Side-chain swaps in an antibody Fv against a KH domain

The target was the KH domain of Thermus thermophilus polyribonucleotide nucleotidyltransferase.

Target sequence: PRILSLKVPVEKIGLVIGPGGKNVRALEELGVEVDIEEDGTVRIYSSDLNAALEAKKRIEDLTREAK

Starting Fv, numbered sequentially along each chain: VH: EVQLVESGGGLVQPGGSLRLSCAASGFFFRTRYMNWVRQAPGKGLEWVGEIKKKSNSYTTHYAESVKGRFTISRDDSKNSLYLQMNSLKTEDTAVYYCARNRYYKYGDYSYNGGFDPWGQGTTVTVSS VL: DIVMTQTPLSLSVTPGQPASISCKSSQSLRYNPDNTLLNWVLQKPGQSPQRLIYEVSYRASGVPDRFSGSGSGTDFTLKISRVEAEDVGVYYCMQELKLTTFGQGTKLEIK

Backbone model:
């Protein structure tokens, strides 16, 4: 299994979860499992590295700062 | 590949004690609330209790039927969940399951994914 | 404690026919506008329980789309559009709004 890790700003944890959990649910439909810690650490587990990289990219996109 | 494996079940007399273990693998155990659920022979599922995570001071809650007699604990360094059962009664006879809670919350947003996975269960028999 | 009441407690279905299971809670399971904390669990013969549906209507990974959940407040329904042999087992609703409680279970059998 592969474990990818990234840090998101704490104030943006809510964006990763989404209303009613929809964003976490969508990420997990890629076939990954997502763990989110209160300090903004996000871990992505998958036996498929490509699925894990896609999940990471989506989280980065969700939490990207505007210019 | 996420797995929970219970152990420690057996035969014990009323008034006795038994300690169950649940070994976790394939996920970051320390980030998750954990639960014990039991099932008496031929009966339905009965929640036993929960333990939260370190940031919640490992707070526990119990079903009234076991409060004062059962203690849930965890060792995050060993990825292990425990159930200490004291003053056992015949009505405590059951298969005991551990289950991971799929729960996240921040502010107004939460994901409430229920119990997943469940372990295979370990059998406790309390009889004379 | 929140009491969860399932009907029927036993259900015998001809393969290919629909099935419907009702679950009623003694109080609303709505936590907020986006979250209602009602789940469905399946225990197949000889197996441990498994997650089937969470938050009323969302299917767990690997659950066929012939399973659907619906409801709001205190009244919830699990439907199977066409029952198959592998669907036999006991179905439980459960709530997580307060300390977790389960319904009594509904045993699904093939006629």
């Amino acid at each position: 299994p592969r474990i990818l890790s990234l840090k998101v700003p704490v104030e943006k944890i809510g964006l990763v979860i989404g209303p009613g959990g929809k964003n976490v649910r969508a990420l997990e439909e890629l076939g990954v499992e997502v763990d989110i810690e209160e300090d903004g650490t996000v871990r992505i587990y998958s036996s498929d590295l490509n699925a894990a990289l896609e999940a990471k990219k989506r989280i980065e996109d969700l939490t990207r700062e505007a210019k | 590949e996420v797995q929970l494996v219970e152990s420690g079940g057996g035969l014990v007399q009323p008034g006795g004690s038994l300690r169950l273990s649940c070994a976790a693998s394939g996920f970051f155990f320390r980030t998750r609330y954990m639960n014990w659920v039991r099932q008496a022979p031929g009966k339905g599922l009965e929640w036993v209790g929960e333990i939260k995570k370190k940031s919640n001071s490992y707070t526990t809650h119990y079903a009234e039927s076991v409060k004062g007699r059962f203690t849930i604990s965890r060792d995050d360094s060993k990825n292990s969940l425990y159930l200490q059962m004291n003053s056992l009664k015949t009505e405590d006879t059951a298969v005991y399951y551990c289950a991971r809670n799929r729960y996240y919350k921040y502010g107004d947003y939460s994901y409430n994914g229920g119990f997943d996975p469940w372990g295979q269960g370990t059998t406790v028999t309390v009889s004379s | 404690d929140i009491v969860m009441t399932q009907t029927p407690l036993s259900l015998s279905v001809t393969p290919g026919q629909p099935a419907s299971i009702s679950c009623k809670s003694s109080q609303s399971l709505r936590y907020n506008p986006d979250n209602t904390l009602l789940n469905w669990v399946l225990q197949k013969p000889g197996q441990s329980p498994q997650r089937l549906i969470y938050e009323v209507s969302y299917r767990a990974s690997g659950v066929p789309d012939r399973f659907s959940g619906s409801g709001s407040g205190t009244d919830f329904t699990l439907k199977i559009s066409r029952v198959e042999a592998e669907d036999v087992g006991v179905y439980y609703c459960m709530q997580e709004l307060k300390l977790t409680t389960f319904g009594q279970g509904t045993k699904l059998e093939i006629k």

All structures and binding effects here were computed rather than measured, and may be mistaken.

1. The binder bearing heavy Y106→H + light D34→Y outperformed the starting design in predicted binding and became the reference, the design to beat. In CDR-H3, histidine kept the hydrogen bond to the target V10 backbone while packing shifted from target V10 and I13 to I13 and G14. In CDR-L1, tyrosine lay against target P19 and G20, as aspartate had. A ring may suit that uncharged loop better, but neither swap was tested alone.

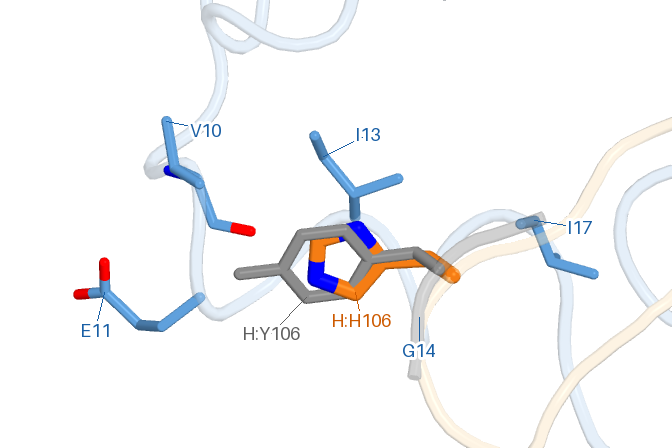
Heavy Y106→H near target V10, I13 and G14, with the old side chain gray, the new one orange and target residues blue. These views use one predicted model apiece and draw its polar contacts as dashes; the text follows the consensus of the predictions, so the two can differ.

2. Heavy F28→T was expected to raise affinity and was carried forward. In CDR-H1, phenylalanine had rested against target D35 and R43. Threonine kept the backbone hydrogen bond to target D35 and added side-chain hydrogen bonds to D35 and Y45, although heavy T31 lost its own to that aspartate. A small hydroxyl group probably suited these polar strands better.

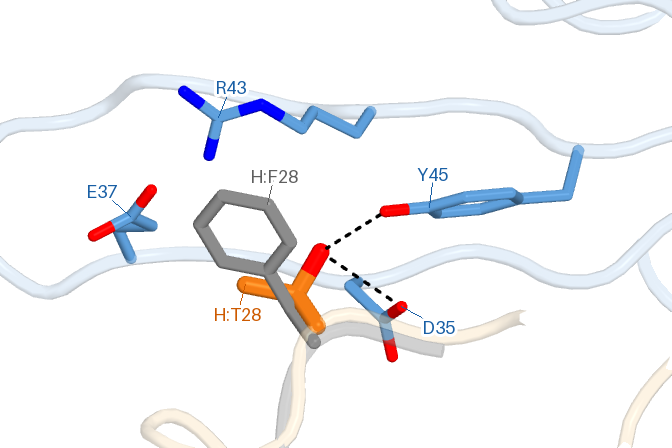
Heavy F28→T with target D35, E37, R43 and Y45.

3. Against the reference, heavy K105→E lost heavily on predicted binding. Either side chain at this CDR-H3 position only grazed target I17. Elsewhere, heavy T28 lost packing and a hydrogen bond with target D35, and heavy V2 left target E33. The local contacts did not explain so large a drop.

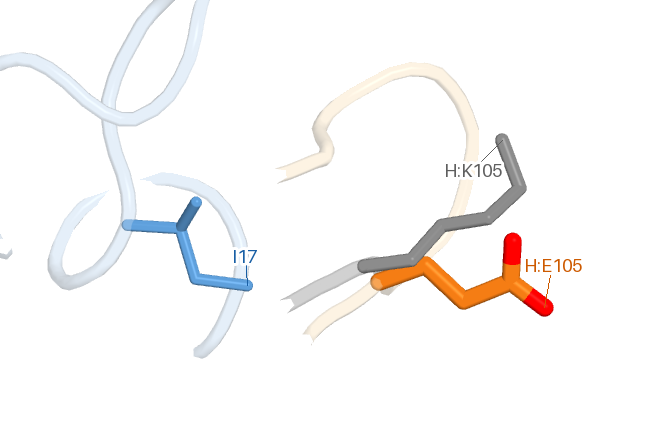
Heavy K105→E beside target I17.

4. Our model estimated that heavy Y104→W + heavy H106→Y greatly diminished binding. Heavy Y104 had nestled among target I17, V24, V34 and I36, hydrogen-bonding to E28 and the V34 backbone. The variant could not be placed reliably. Since the starting design had accommodated tyrosine at heavy 106, an oversized tryptophan seemed the likelier cause, though it was not isolated.

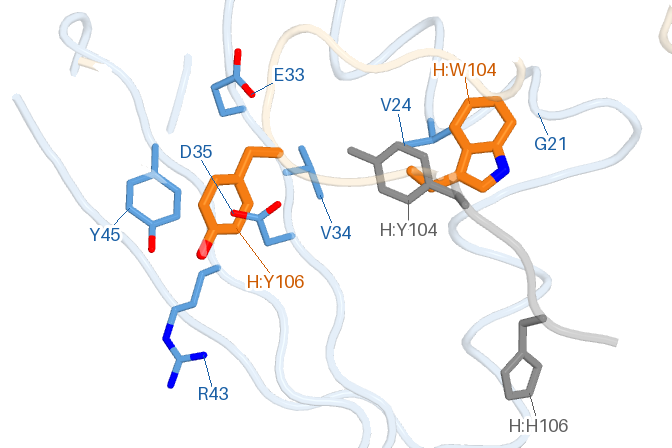
Heavy Y104→W + heavy H106→Y laid onto the reference pose, near target V24, V34 and D35.

5. The heavy R102→V variant was predicted to bind far more weakly than the reference. This CDR-H3 arginine had formed salt bridges with target E28 and E33, whereas valine hardly reached E28. Hydrogen bonds from light N35 and Y58 to the target also disappeared. Losing the charge pairing plausibly mattered in this particular background.

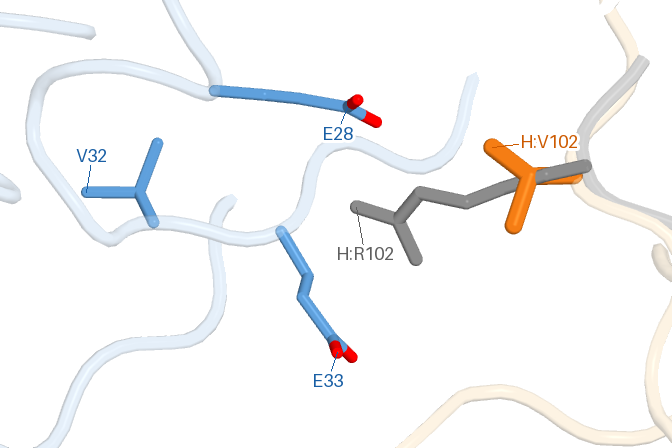
Heavy R102→V with target E28, V32 and E33.

6. When light Y58→E was introduced into the reference, modelled binding weakened sharply. The CDR-L2 tyrosine had packed against and hydrogen-bonded to R25 on a target helix. Glutamate might have paired with that arginine, but no dependable pose emerged, suggesting that an opposite charge could not replace the ring.

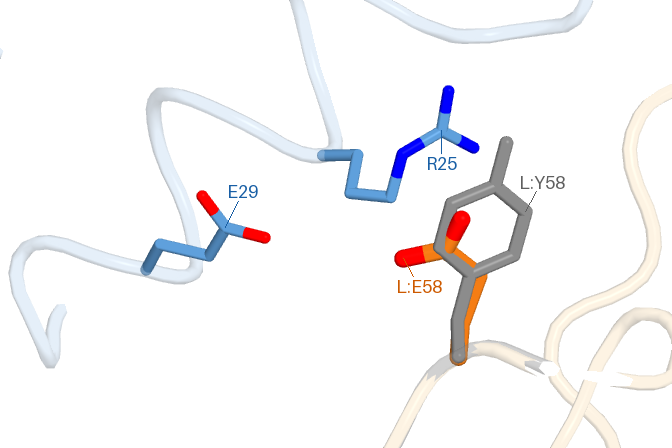
Light Y58→E laid onto the reference pose, with target R25 and E29.

7. The binder bearing heavy R30→G fell far short of the reference in predicted binding. The CDR-H1 arginine had made a salt bridge with target E37, despite lying near target R43. Glycine made no lasting contact, and heavy T28 lost part of its hold on target D35. Both the missing charge and a floppier loop may have contributed.

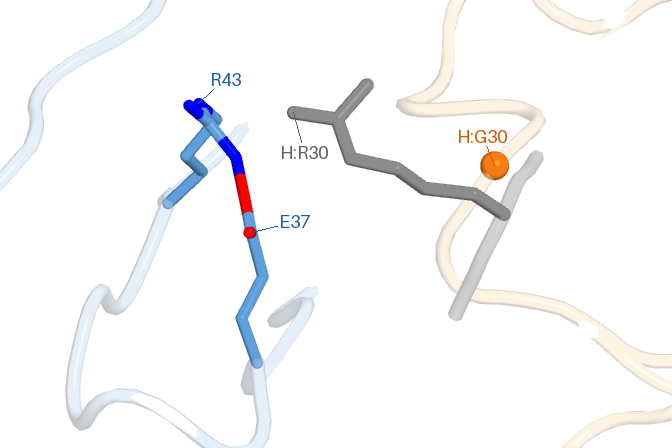
Heavy R30→G with target E37 and R43.

8. Heavy T31→S + heavy R32→K + light Y58→F was expected to lower affinity. In CDR-H1, serine gave up most of threonine's contact with target E37, while lysine kept the salt bridge to target D35 but lost arginine's hydrogen bond to the V34 backbone. Phenylalanine stayed against target R25 without a hydrogen bond. Each conservative swap gave something up, so none could be singled out.

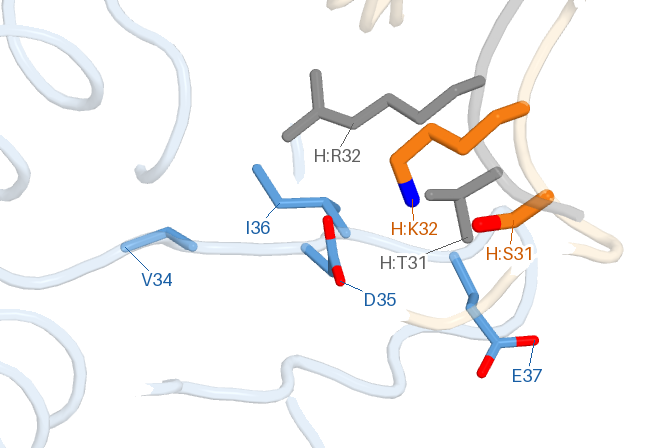
Heavy T31→S + heavy R32→K with target V34, D35, I36 and E37.

9. Against the reference, light N35→R lost by a wide margin in computed binding. The CDR-L1 asparagine had hydrogen-bonded to the target G20 backbone. Arginine merely leaned on that glycine, and light Y34 came away from target P19 and G20. The longer side chain probably crowded its neighbour off the loop.

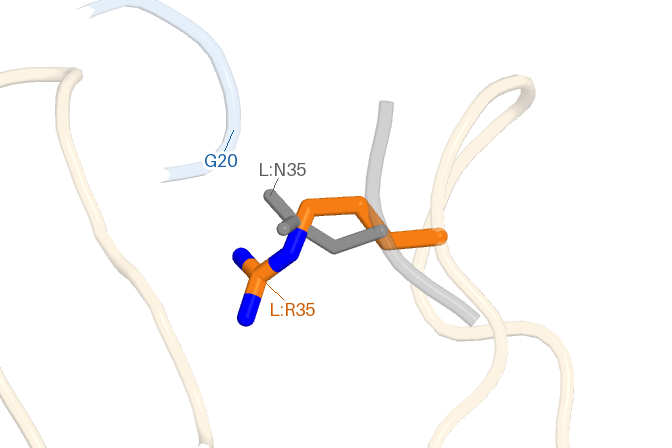
Light N35→R beside target G20.

10. Our model estimated that heavy N56→D + light Y58→F + light E96→N boosted binding, and all three entered the reference. Phenylalanine still packed against target R25, suggesting that tyrosine's hydrogen bond was dispensable. Heavy 56 in CDR-H2 and light 96 in CDR-L3 had no persistent target contact before or after, so the contacts left the gain unexplained.

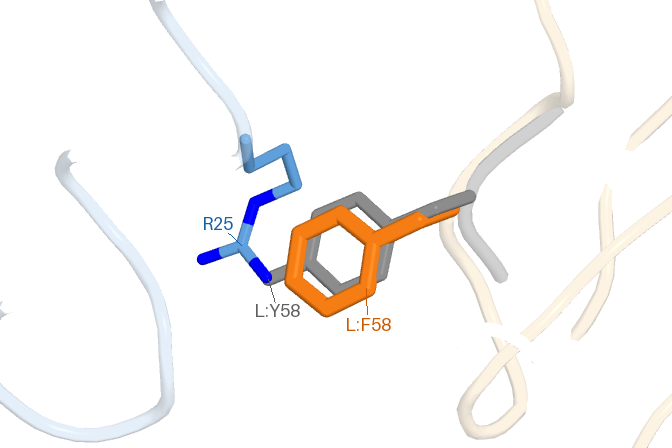
Light Y58→F beside target R25.

11. The heavy R102→G variant was predicted to bind much more weakly than the new reference. The salt bridges to target E28 and E33 vanished, glycine made no stable contact, and the Fv adopted a different pose. Added flexibility in CDR-H3 may have mattered beyond the lost charge.

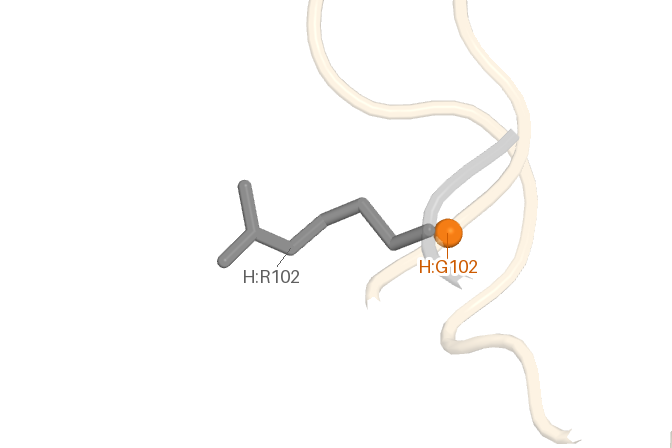
Heavy R102→G, with the previous binder laid onto the variant's pose.

12. When heavy R30→Y + heavy Y111→D was introduced, modelled binding fell steeply. Heavy R30 had paired with target E37, and heavy Y111 in CDR-H3 had covered target G21, V24 and R25 while hydrogen-bonding to E28. The variant's pose was too uncertain to read. Aspartate would remove the ring and might repel target E28, but either swap could have been responsible.

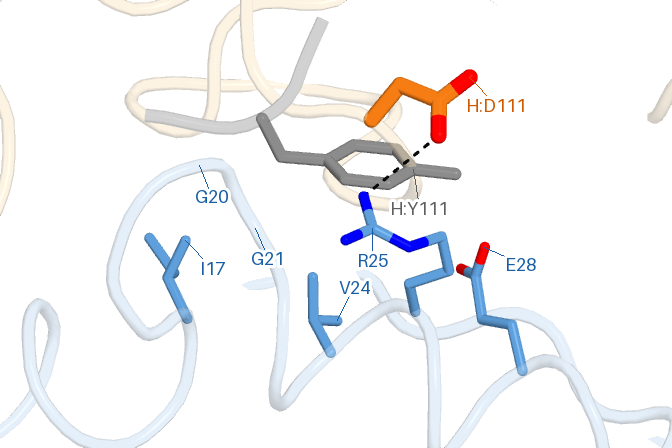
Heavy Y111→D with target G21, V24, R25 and E28.

13. The binder bearing heavy K105→E + heavy S110→R + light Y34→T performed like the reference in predicted binding and was not kept. Heavy 110 in CDR-H3 retained its hydrogen bond to target G21, a backbone-to-backbone link that needs no particular side chain. Threonine surrendered most of the packing against target P19 and G20. Heavy E105 again just brushed target I17, yet the penalty of trial 3 was absent. Perhaps the new arginine restored lost positive charge, though the background had also changed.

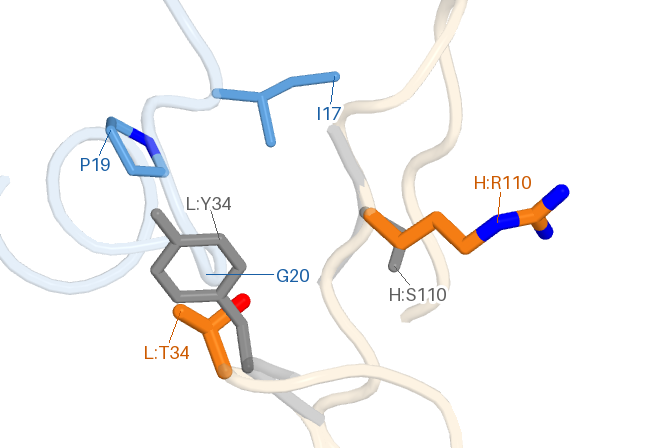
Heavy S110→R + light Y34→T with target I17, P19 and G20.

14. Heavy R32→D + light Y54→E was expected to lower affinity greatly. Aspartate replaced a salt bridge to target D35 with a like charge and lost the bond to the target V34 backbone, while heavy T28 lost its hydrogen bonds to target D35. In the framework, light E54 traded packing against target R25 for a salt bridge. Repulsion at the acidic strand was a plausible cause, but the lost ring could also have counted.

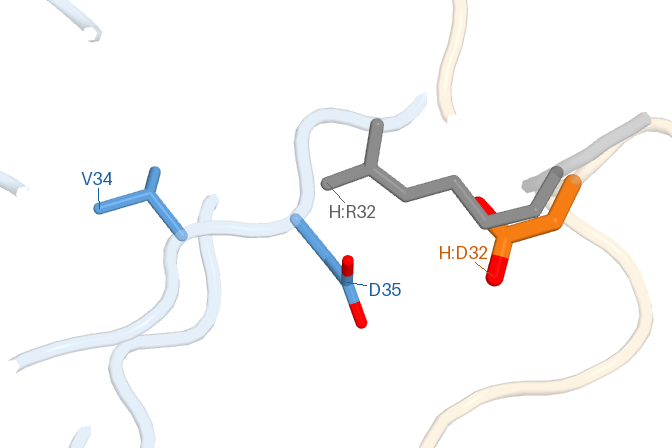
Heavy R32→D with target V34 and D35.

15. Against the reference, heavy T28→K + heavy Y109→L lost badly on predicted binding. Lysine abandoned threonine's hydrogen bonds to target D35 and sat against the positive target R43. In CDR-H3, tyrosine had spanned target G14, I17, G18 and P19, whereas leucine reached only the glycines. Heavy Y104 and H106 also lost some packing. Repulsion and poorer coverage may both have hurt.

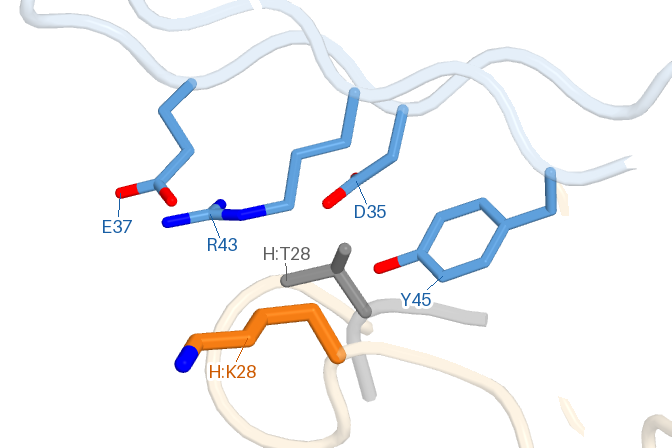
Heavy T28→K with target D35, E37, R43 and Y45.

16. Our model estimated that heavy R102→V left binding about unchanged this time, and the reference stayed. Valine again lost the salt bridges to target E28 and E33. Now, however, target E33 paired with heavy R32, packed against heavy F27 and was no longer close to the acidic heavy D116. That rearrangement, not seen in trial 5, may have compensated.

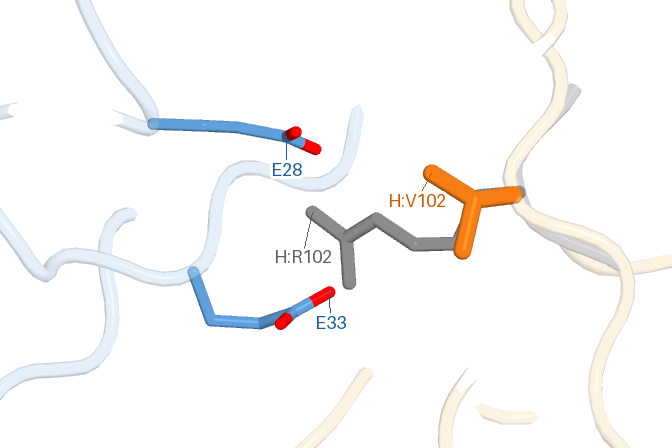
Heavy R102→V with target E28 and E33.

The best design overall came from trial 10 and was predicted to bind far better than the start. It carried heavy F28→T + N56→D + Y106→H and light D34→Y + Y58→F + E96→N.

Final Fv: VH: EVQLVESGGGLVQPGGSLRLSCAASGFTFRTRYMNWVRQAPGKGLEWVGEIKKKSDSYTTHYAESVKGRFTISRDDSKNSLYLQMNSLKTEDTAVYYCARNRYYKHGDYSYNGGFDPWGQGTTVTVSS VL: DIVMTQTPLSLSVTPGQPASISCKSSQSLRYNPYNTLLNWVLQKPGQSPQRLIYEVSFRASGVPDRFSGSGSGTDFTLKISRVEAEDVGVYYCMQNLKLTTFGQGTKLEIK

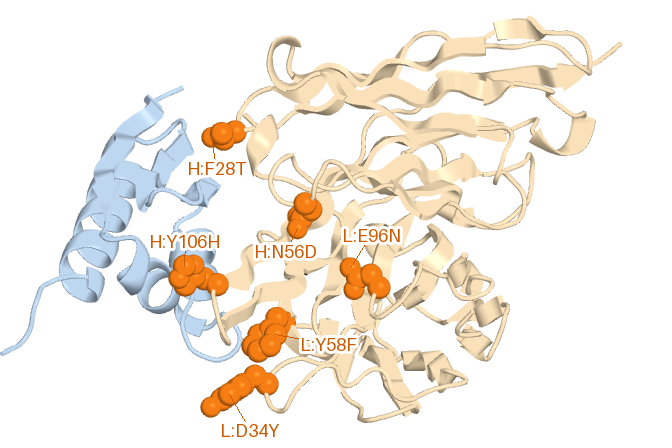
The final complex, with the target pale blue, the binder pale orange and side chains that differ from the start as orange spheres.

The predictions favored positive and hydrogen-bonding side chains along the target's acidic stretch from E33 to E38. Heavy R30 paired with target E37, heavy R32 with target D35, and heavy R102 with target E33 and the nearby helix's E28. Heavy K53 and R100 added salt bridges but were never varied. Heavy 28, near target R43, did best as a small, neutral threonine, the only gain traced to a single swap.

Over the target's helices and glycine-rich loop, the predictions favored rings: tyrosine at heavy 104 in the hydrophobic patch, histidine at heavy 106, tyrosines at heavy 109 and 111, and aromatics at light 54 and 58 against target R25, although most of that evidence came from combined swaps. Light 35 did better as an asparagine bonded to the target backbone than as an arginine.

The changes to avoid, on these predictions, were glycine in place of interface arginines, acids facing the acidic strand or replacing packed rings, and extra bulk at heavy 104 or light 35. Heavy K105→E and R102→V were each costly in one setting and tolerated in another, so keeping those basic residues was the safer choice.